Reading the interface of a minibinder against a DUF3168 protein

The target is a DUF3168 domain-containing protein from Eubacteriales: MTKYGATETEAERLVDRAYENTQPYSARAKAFPSNPSIGQTCVIDVTIHVDDAATAAGIASEIMAASPYVTLAAALYAANVLLTAGSMIYGSTVELHISYTYGYTNDGVLGWTPGYVSYEIY

The starting binder is an 86-residue minibinder with four helices: DHHYEFFWNFLFGNGEITPEKIERFKNFRDDQLRMMREEGFSQEAIDDVEKLFDDFYEKLDKGTASQADKMNVAKKFIAILLAHFQ

Modelled complex:
């Protein structure tokens, strides 16, 4: 039994789902405008329910389950943002607004990079 | 966060593993370990990520890294991150 056995199972499920969502024929491949200008933004809106005992994996999984347009990177980033909001998120419904900006990525390729995340807690 | 786009595209993609991409992975590794220290990860978690990435880098350098190796790195890295946030 590894020291990460409990989270390894969750990580496997999350990563397998994310891998499937990045394949060329996935509906998620159509998340963004086809002819963007550098600097253009696109916002992906997601509504999730945050469990009383939610973890980063659970939140990211709920985000990806709720929206075919959110990548693993964006889901993990948004989950981290929510976890810093404090205890008010637990047991609540959260509407996320995940902003993407089109431009050169860190590897020099044009693409959509997630950045600003906002949310409403209900 | 925004540093992860290369990492995930590299691991999930089935494109050619080029020397440029291997160098980009090395840079990501260094930045990730530094960020983990700054964010207060335990030394055990940092050491585990370092070993995970070093073992994978060795396979990249030898040209023996498989898609299964890429998936293993992704899964174990996320497991370590999730343990920290719990």
């Amino acid at each position: 039994m590894t020291k990460y056995g409990a989270t390894e199972t969750e990580a496997e499920r999350l990563v397998d789902r994310a891998y499937e969502n990045t394949q060329p024929y996935s509906a998620r491949a159509k998340a963004f405008p086809s002819n963007p200008s550098i600097g253009q933004t696109c916002v992906i809106d997601v509504t999730i329910h945050v469990d009383d005992a939610a973890t980063a994996a659970g939140i990211a999984s709920e985000i990806m389950a709720a929206s075919p347009y959110v990548t693993l990177a964006a889901a993990l980033y948004a989950a981290n943002v929510l976890l810093t909001a404090g205890s008010m998120i637990y047991g609540s419904t959260v509407e996320l607004h995940i902003s993407y900006t089109y431009g050169y990525t860190n590897d020099g390729v044009l693409g959509w990079t997630p950045g600003y995340v906002s949310y409403e807690i209900y | 966060d925004h540093h992860y786009e290369f990492f995930w595209n590299f691991l999930f993609g089935n494109g050619e593993i080029t020397p440029e991409k291997i160098e980009r992975f090395k840079n990501f590794r260094d930045d990730q370990l530094r960020m983990m220290r700054e964010e207060g990860f335990s030394q055990e978690a940092i050491d585990d990520v370092e070993k995970l990435f070093d073992d994978f880098y060795e396979k990249l350098d030898k040209g023996t890294a498989s898609q299964a190796d890429k998936m293993n790195v992704a899964k174990k890295f996320i497991a370590i991150l999730l343990a920290h946030f719990q």

The site centers on a target helix running through T7, E8, A11, E12, V15, D16 and Y19. Binder helix 4 lies against it, with A74 and I78 on target V15, and L82 between that helix and target A56 and A57. Binder F12, from helix 1, covers target V15, A18 and Y19. Salt bridges link binder K75 and K76 to the target helix's acidic residues, and binder E44 and D48 to target K3.

All structures and outcomes here are computed predictions, with no affinity measurements behind them. Each round edits the reference, meaning the best design so far, and is compared with it. Edits always name binder residues.

Round 1. What does E5K/L82Y do, reversing a charge on helix 1 and putting an aromatic ring on helix 4?

Result: Predicted binding is weaker, and the starting design remains the reference. Binder E5 only grazes target W112 and P114, while L82 nestles among target T7, E10, A11, A56 and A57. The variant cannot be placed reliably, so its contacts are unknown. Tyrosine may fit leucine's niche poorly, but the charge reversal could also matter.

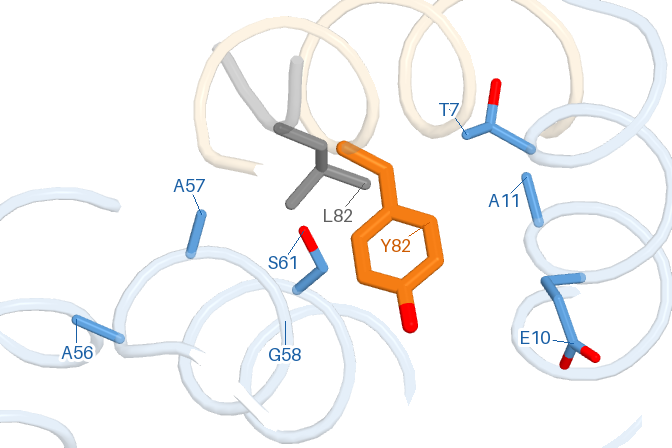
L82Y near target T7, A11, A56 and A57, with the old side chain gray, the new one orange and target residues blue. These views use one predicted model apiece and draw its polar contacts as dashes; a bond that most other predictions lack is treated as absent in the text.

Round 2. How does D1E/A74V fare, lengthening the first residue and adding a branched side chain to helix 4?

Result: The calculation disfavors it, and neither edit is kept. Binder D1 has only a marginal contact with target Y77, and A74 rests against target V15. Valine might crowd that spot, but without a trustworthy pose for the variant, the contacts cannot settle the cause.

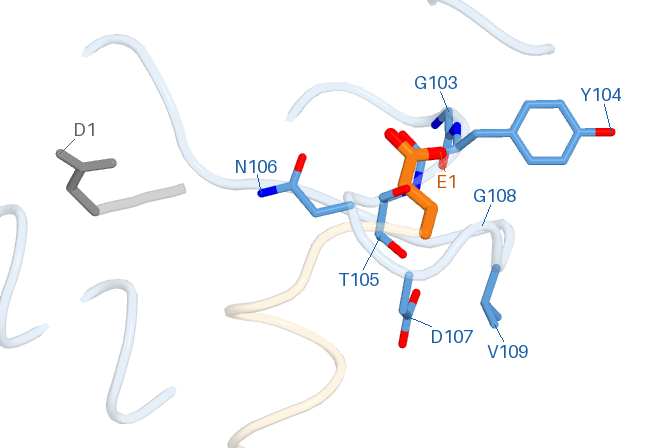
D1E near target residues G103 to V109, with the variant laid onto the earlier design's pose.

Round 3. What follows from W8F/R24Y/E58A, one edit in each of the first three helices?

Result: Predicted binding is much stronger, and this becomes the reference. Binder W8 has no stable partner, whereas the smaller F8 meets target L72. Y24 lies against target D107, where arginine only brushes N106, and position 58 makes no lasting contact either way. Binder E5 also gains a hydrogen bond to target T71, and F6 reaches target V109. Better seating of helix 1 is a plausible explanation, though no single edit can take the credit.

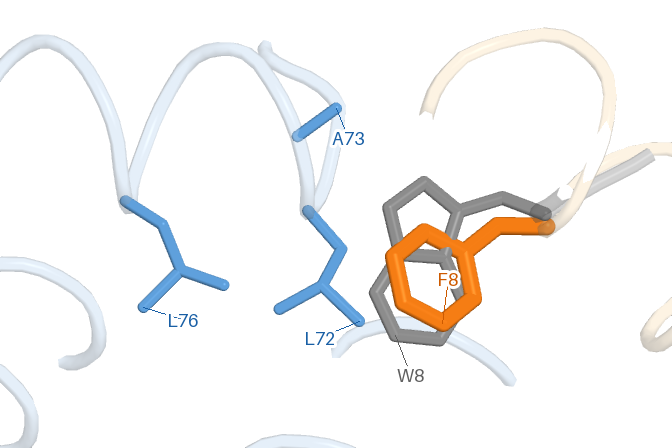
W8F beside target L72, A73 and L76.

Round 4. What happens with H2V/I78V, placing valines near the start of helix 1 and within helix 4?

Result: The pair is favored by the calculation and carried forward. Binder position 2 gives up its contact with target P114. V78, one carbon smaller than isoleucine, keeps target A11 and V15 and trades L72 for L76. Binder F8 spreads onto target A73 and L76, although hydrogen bonds to target T7 and E10 disappear. The smaller residue may let neighboring nonpolar groups settle more closely.

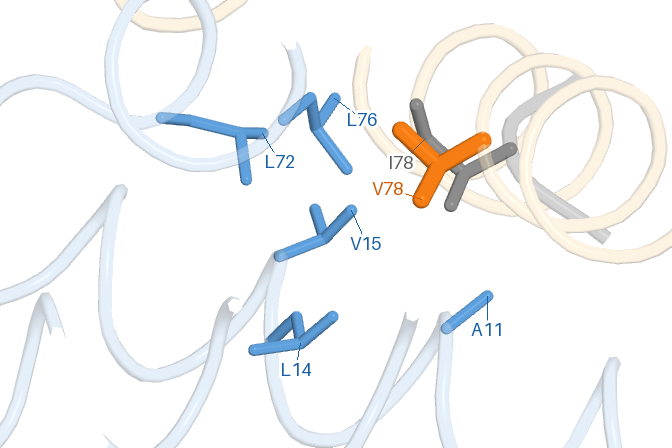
I78V among target A11, V15, L72 and L76.

Round 5. How does helix 4 respond to K75R/L82Q, which keeps a positive charge and turns a leucine polar?

Result: Predicted binding is much weaker, so the reference stands. Binder K75 forms a salt bridge with target D16, and L82 touches target T7, A11, A56, A57 and L76. No dependable pose emerges for the variant. An amide would probably be costly to bury in that largely nonpolar niche, though arginine's share is unknown.

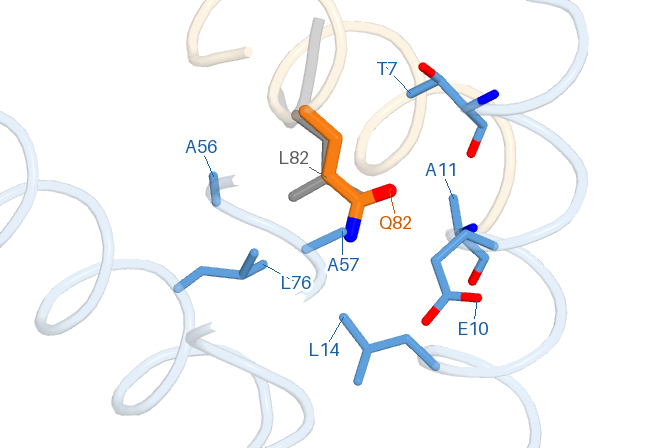
L82Q among target T7, A11, A56, A57 and L76.

Round 6. What comes of F6W alone, enlarging a ring on helix 1?

Result: The calculation favors it, and W6 joins the reference. Binder F6 contacts target D107 and V109; W6 lies against target N106 and D107 and hydrogen-bonds to D107. Binder H3 gains a hydrogen bond to target N106 as well. Tryptophan offers an NH donor that phenylalanine lacks, which likely suits this polar loop.

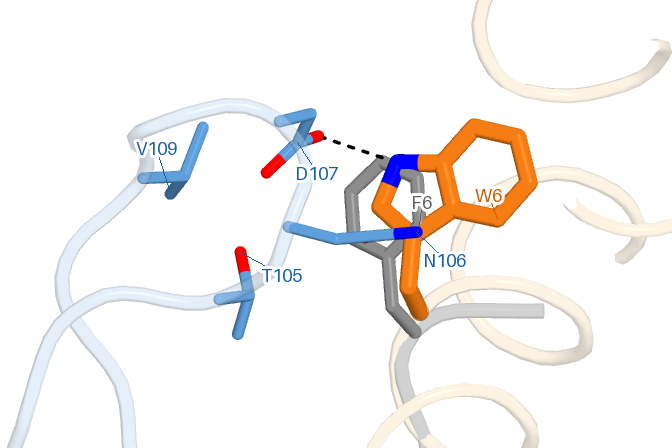
F6W beside target T105, N106, D107 and V109.

Round 7. What is the effect of A74R/I80M, two longer side chains on helix 4?

Result: This variant is strongly disfavored by the calculation and is dropped. In the reference, binder A74 sits on target V15 and I80 on target Y4. The variant's placement is too uncertain to read. A long, charged arginine seems ill matched to a valine surface, but methionine's flexibility could contribute too.

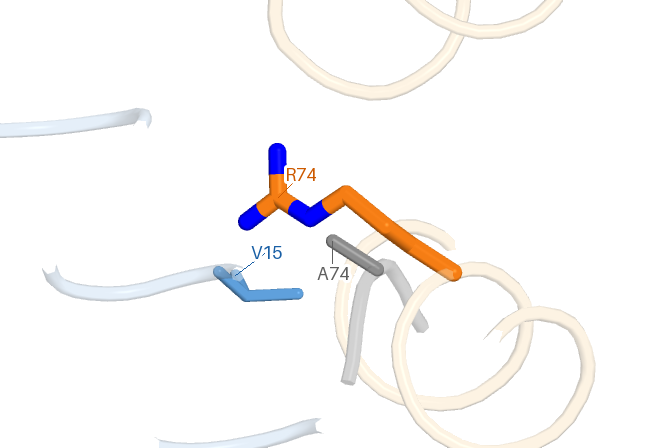
A74R beside target V15.

Round 8. Where does Y4I/F12W/A74L lead, removing one ring from helix 1, enlarging another and adding bulk to helix 4?

Result: Predicted binding weakens, and the reference is unchanged. Binder position 4 skims target A73 either way. W12 retains target A18, Y19, T22 and L72 but loses V15, while L74 still touches V15 and binder L82 gains target L14. The larger residues may compete for room around target V15, although the edits are not tested separately.

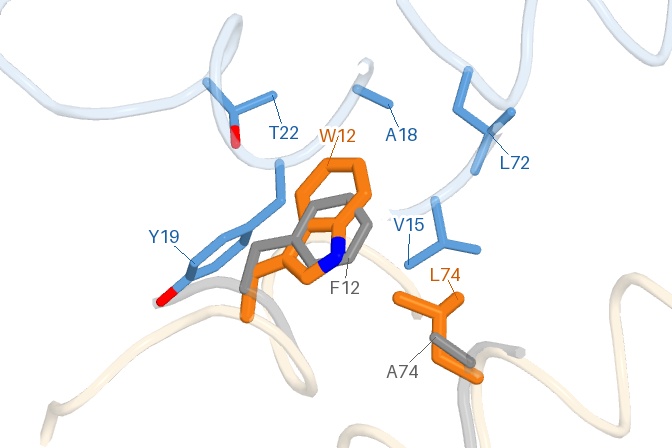
F12W/A74L near target V15, A18, Y19, T22 and L72.

Round 9. What does Y57R do, exchanging a ring for a positive charge on helix 3?

Result: Predicted binding is about the same, and Y57 stays. Neither side chain holds a lasting contact with the target, which probably explains why so large a chemical change matters so little.

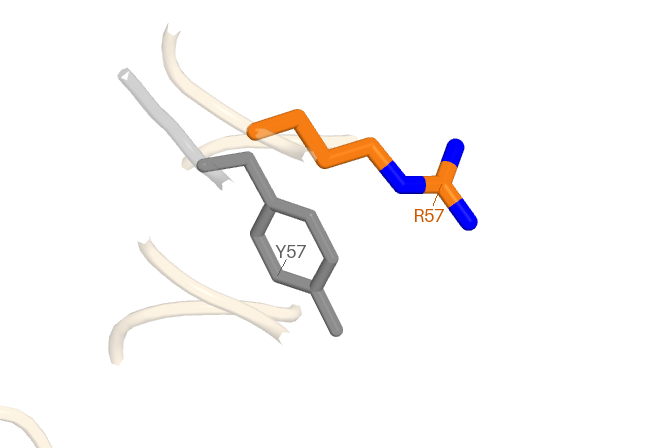
Y57R, with no target residue close enough to be drawn.

Round 10. How does K75Y fare, exchanging a positive charge for a ring on helix 4?

Result: The calculation has no clear preference, so K75 stays. Both side chains lie across target E12 and V15. Tyrosine replaces the salt bridge to target D16 with a hydrogen bond and added contact there. That apparently compensates, suggesting the charge itself is dispensable.

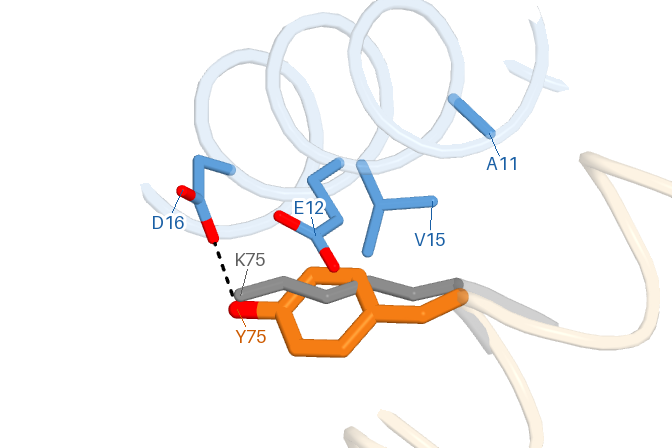
K75Y beside target E12, V15 and D16.

Round 11. What happens when V78Y puts a ring at the center of helix 4's contact face?

Result: Predicted binding is much weaker, and valine is retained. Binder V78 fits against target A11, V15 and L76; tyrosine reaches L14 in place of L76, and the binder shifts. Helix 1 finds some new contacts but loses the hydrogen bonds from H3 to target N106 and from E5 to target T71. The ring probably needs more room than this position offers, disturbing even distant contacts.

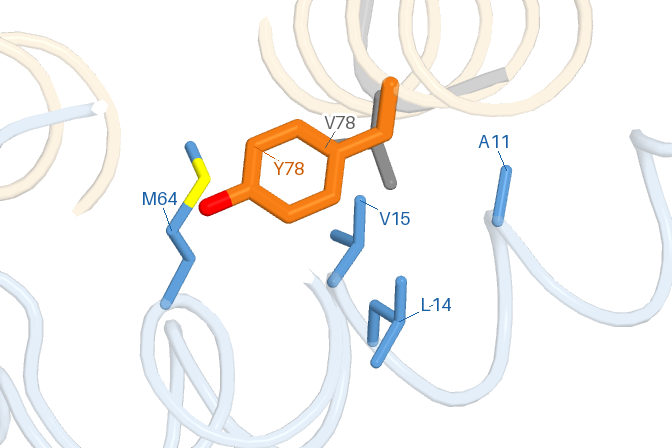
V78Y near target A11, L14, V15 and M64, with the old binder laid onto the new pose.

Round 12. What follows from F8I/A74V, placing branched aliphatic residues on helices 1 and 4?

Result: The calculation strongly disfavors the pair, and both are discarded. Binder F8 spans target L72, A73 and L76, whereas I8 reaches only L72. V74 keeps alanine's contact with target V15. Binder F12 loses target L72 and L82 loses target L76, despite new polar links to target E12 and T7. Thinner coverage of this hydrophobic patch is a likely cause, with either edit possibly involved.

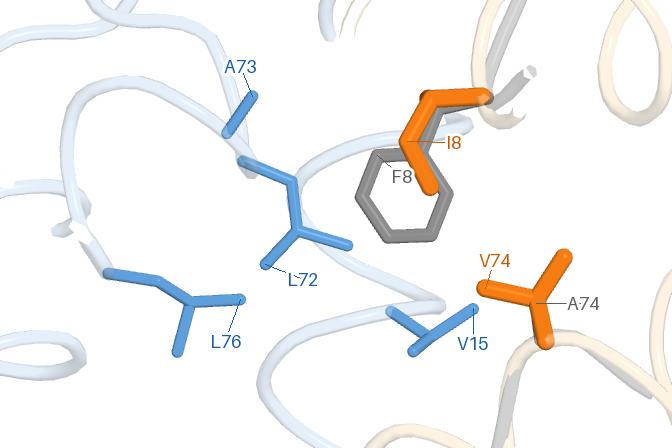
F8I/A74V near target V15, L72, A73 and L76.

Round 13. What comes of F12Y/E44D/L82I, three swaps between chemical relatives on helices 1, 3 and 4?

Result: Predicted binding is far weaker, leaving the reference in place. With its added hydroxyl, binder Y12 loses target V15 and L72. The shorter D44 keeps the salt bridge to target K3 but no longer rests against it. I82 gains target E10 while losing A56, A57 and L76. Exact shape seems to matter here, though the loss cannot be assigned to one edit.

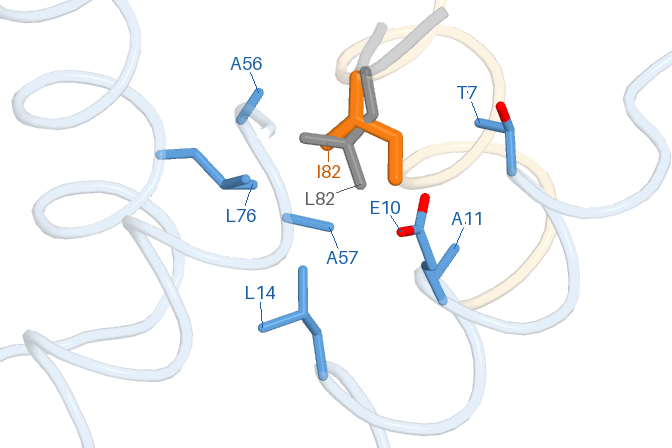
L82I among target T7, E10, A11, A56, A57 and L76.

Round 14. How does the binder's C-terminal end respond to F85R/Q86S?

Result: It is heavily disfavored by the calculation, and neither edit survives. Binder F85 contacts target A56 and N80; R85 instead forms a salt bridge with target E10 and backbone hydrogen bonds with T55. S86 scarcely reaches target T55, where glutamine rests. Helix 1 also loses its hydrogen bonds to target N106 and T71. The new polar contacts apparently fail to repay what is given up.

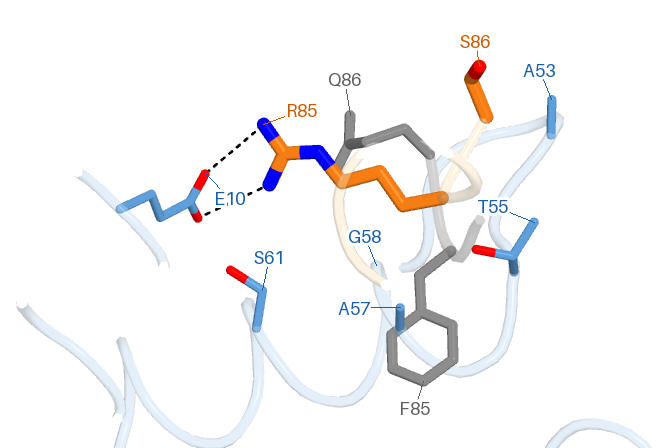
F85R/Q86S near target E10, A53, T55 and G58, with the old binder laid onto the new pose.

Round 15. What does W6F/F85L do, shrinking a side chain near each end of the binder?

Result: Predicted binding is essentially unchanged, and the reference holds. Binder F6 moves to target T105, V109 and T113, and the hydrogen bonds to target D107 and N106 vanish. L85 keeps phenylalanine's contacts with target A56 and N80. Since tryptophan is favored in round 6, leucine may be offsetting its loss, though the contacts do not show how.

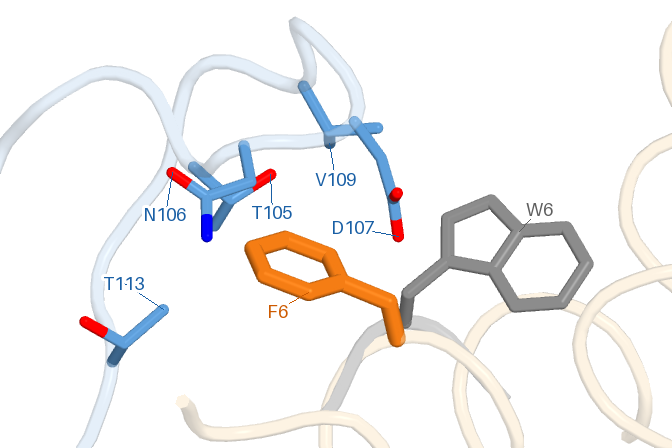
W6F beside target T105, N106, D107, V109 and T113.

Round 16. Where does L81F/F85L lead, moving a ring one turn back along helix 4?

Result: Predicted binding is stronger, making this the new reference. Binder L81 hardly reaches target L76, while F81 lies against it. L85 keeps target N80 and exchanges A56 for L83. Elsewhere, binder Y4 settles onto target A73 and L82 leaves target T7. Together the edits appear to cover the nonpolar face of this target helix more fully.

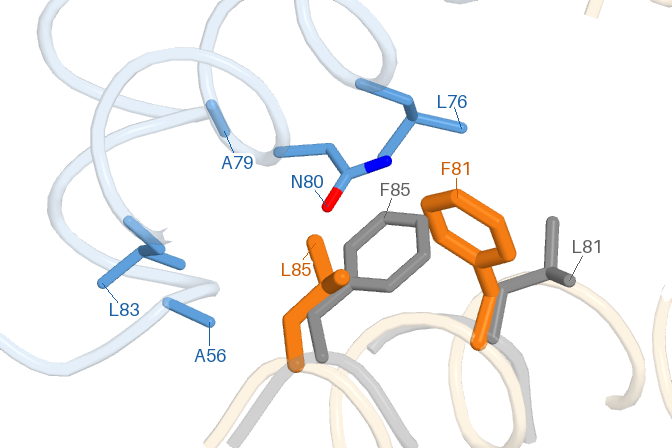
L81F/F85L near target A56, L76, N80 and L83.

Round 17. What is the effect of F8Q/F12I, replacing two rings on helix 1 with an amide and a branched chain?

Result: The calculation strongly disfavors it, so both phenylalanines remain. Binder Q8 touches target T71 instead of L72, A73 and L76. I12 keeps target V15, A18 and Y19 but loses T22 and L72. Binder E5 loses its hydrogen bond to target T71, while N14 gains one to target Y19. The rings probably supply a nonpolar breadth that these replacements lack.

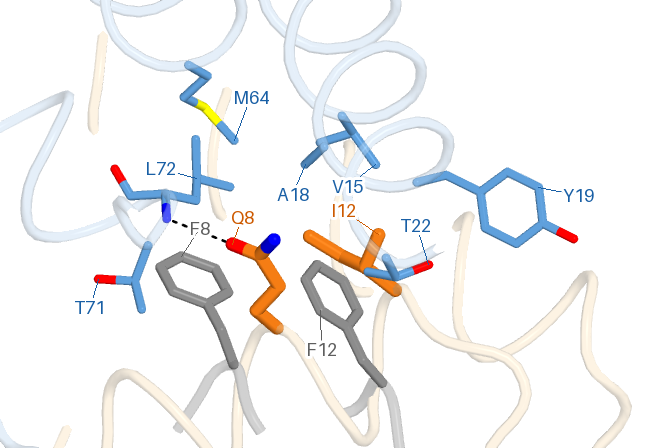
F8Q/F12I near target V15, A18, Y19, T22, T71 and L72.

The best design overall comes from round 16 and carries H2V/F6W/W8F/R24Y/E58A/I78V/L81F/F85L: DVHYEWFFNFLFGNGEITPEKIEYFKNFRDDQLRMMREEGFSQEAIDDVEKLFDDFYAKLDKGTASQADKMNVAKKFVAIFLAHLQ

Its predicted binding is much stronger than that of the starting design, and its interface is modelled with confidence.

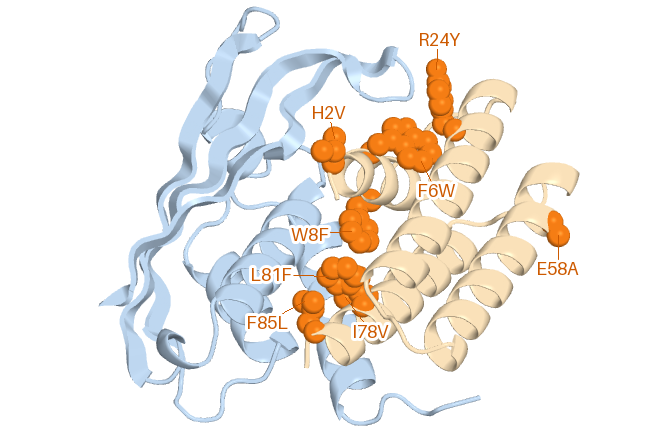
The whole final complex, with the target pale blue, the binder pale orange and side chains that differ from the start as orange spheres.

The predictions favor a binder that covers two neighboring hydrophobic stretches of the target, one around A11, V15 and Y19 and the other around L72, A73 and L76. Phenylalanines at binder positions 8 and 12 provide broad contact, with F12 bridging both stretches. On helix 4, the preferred pattern is a small A74, a compact V78, an aromatic F81 and leucines at 82 and 85. Most of these preferences are inferred from edits made in combination.

Around that core, the predictions favor tryptophan at binder position 6, hydrogen-bonded to target D107, with binder Y24 against the same loop. The best model also pairs binder E5 with target R28 and T71, D48 with target Y4, and K76 with target E8. Binder position 75 can meet target D16 with either lysine or tyrosine.

The clearest thing to avoid is a residue as bulky as tyrosine at binder position 78. The calculation also disfavors variants that enlarge A74, replace F12 or L82 even with close relatives, remove the ring at position 8, or combine arginine at 85 with serine at 86. On this target, new polar contacts are not expected to make up for lost hydrophobic fit.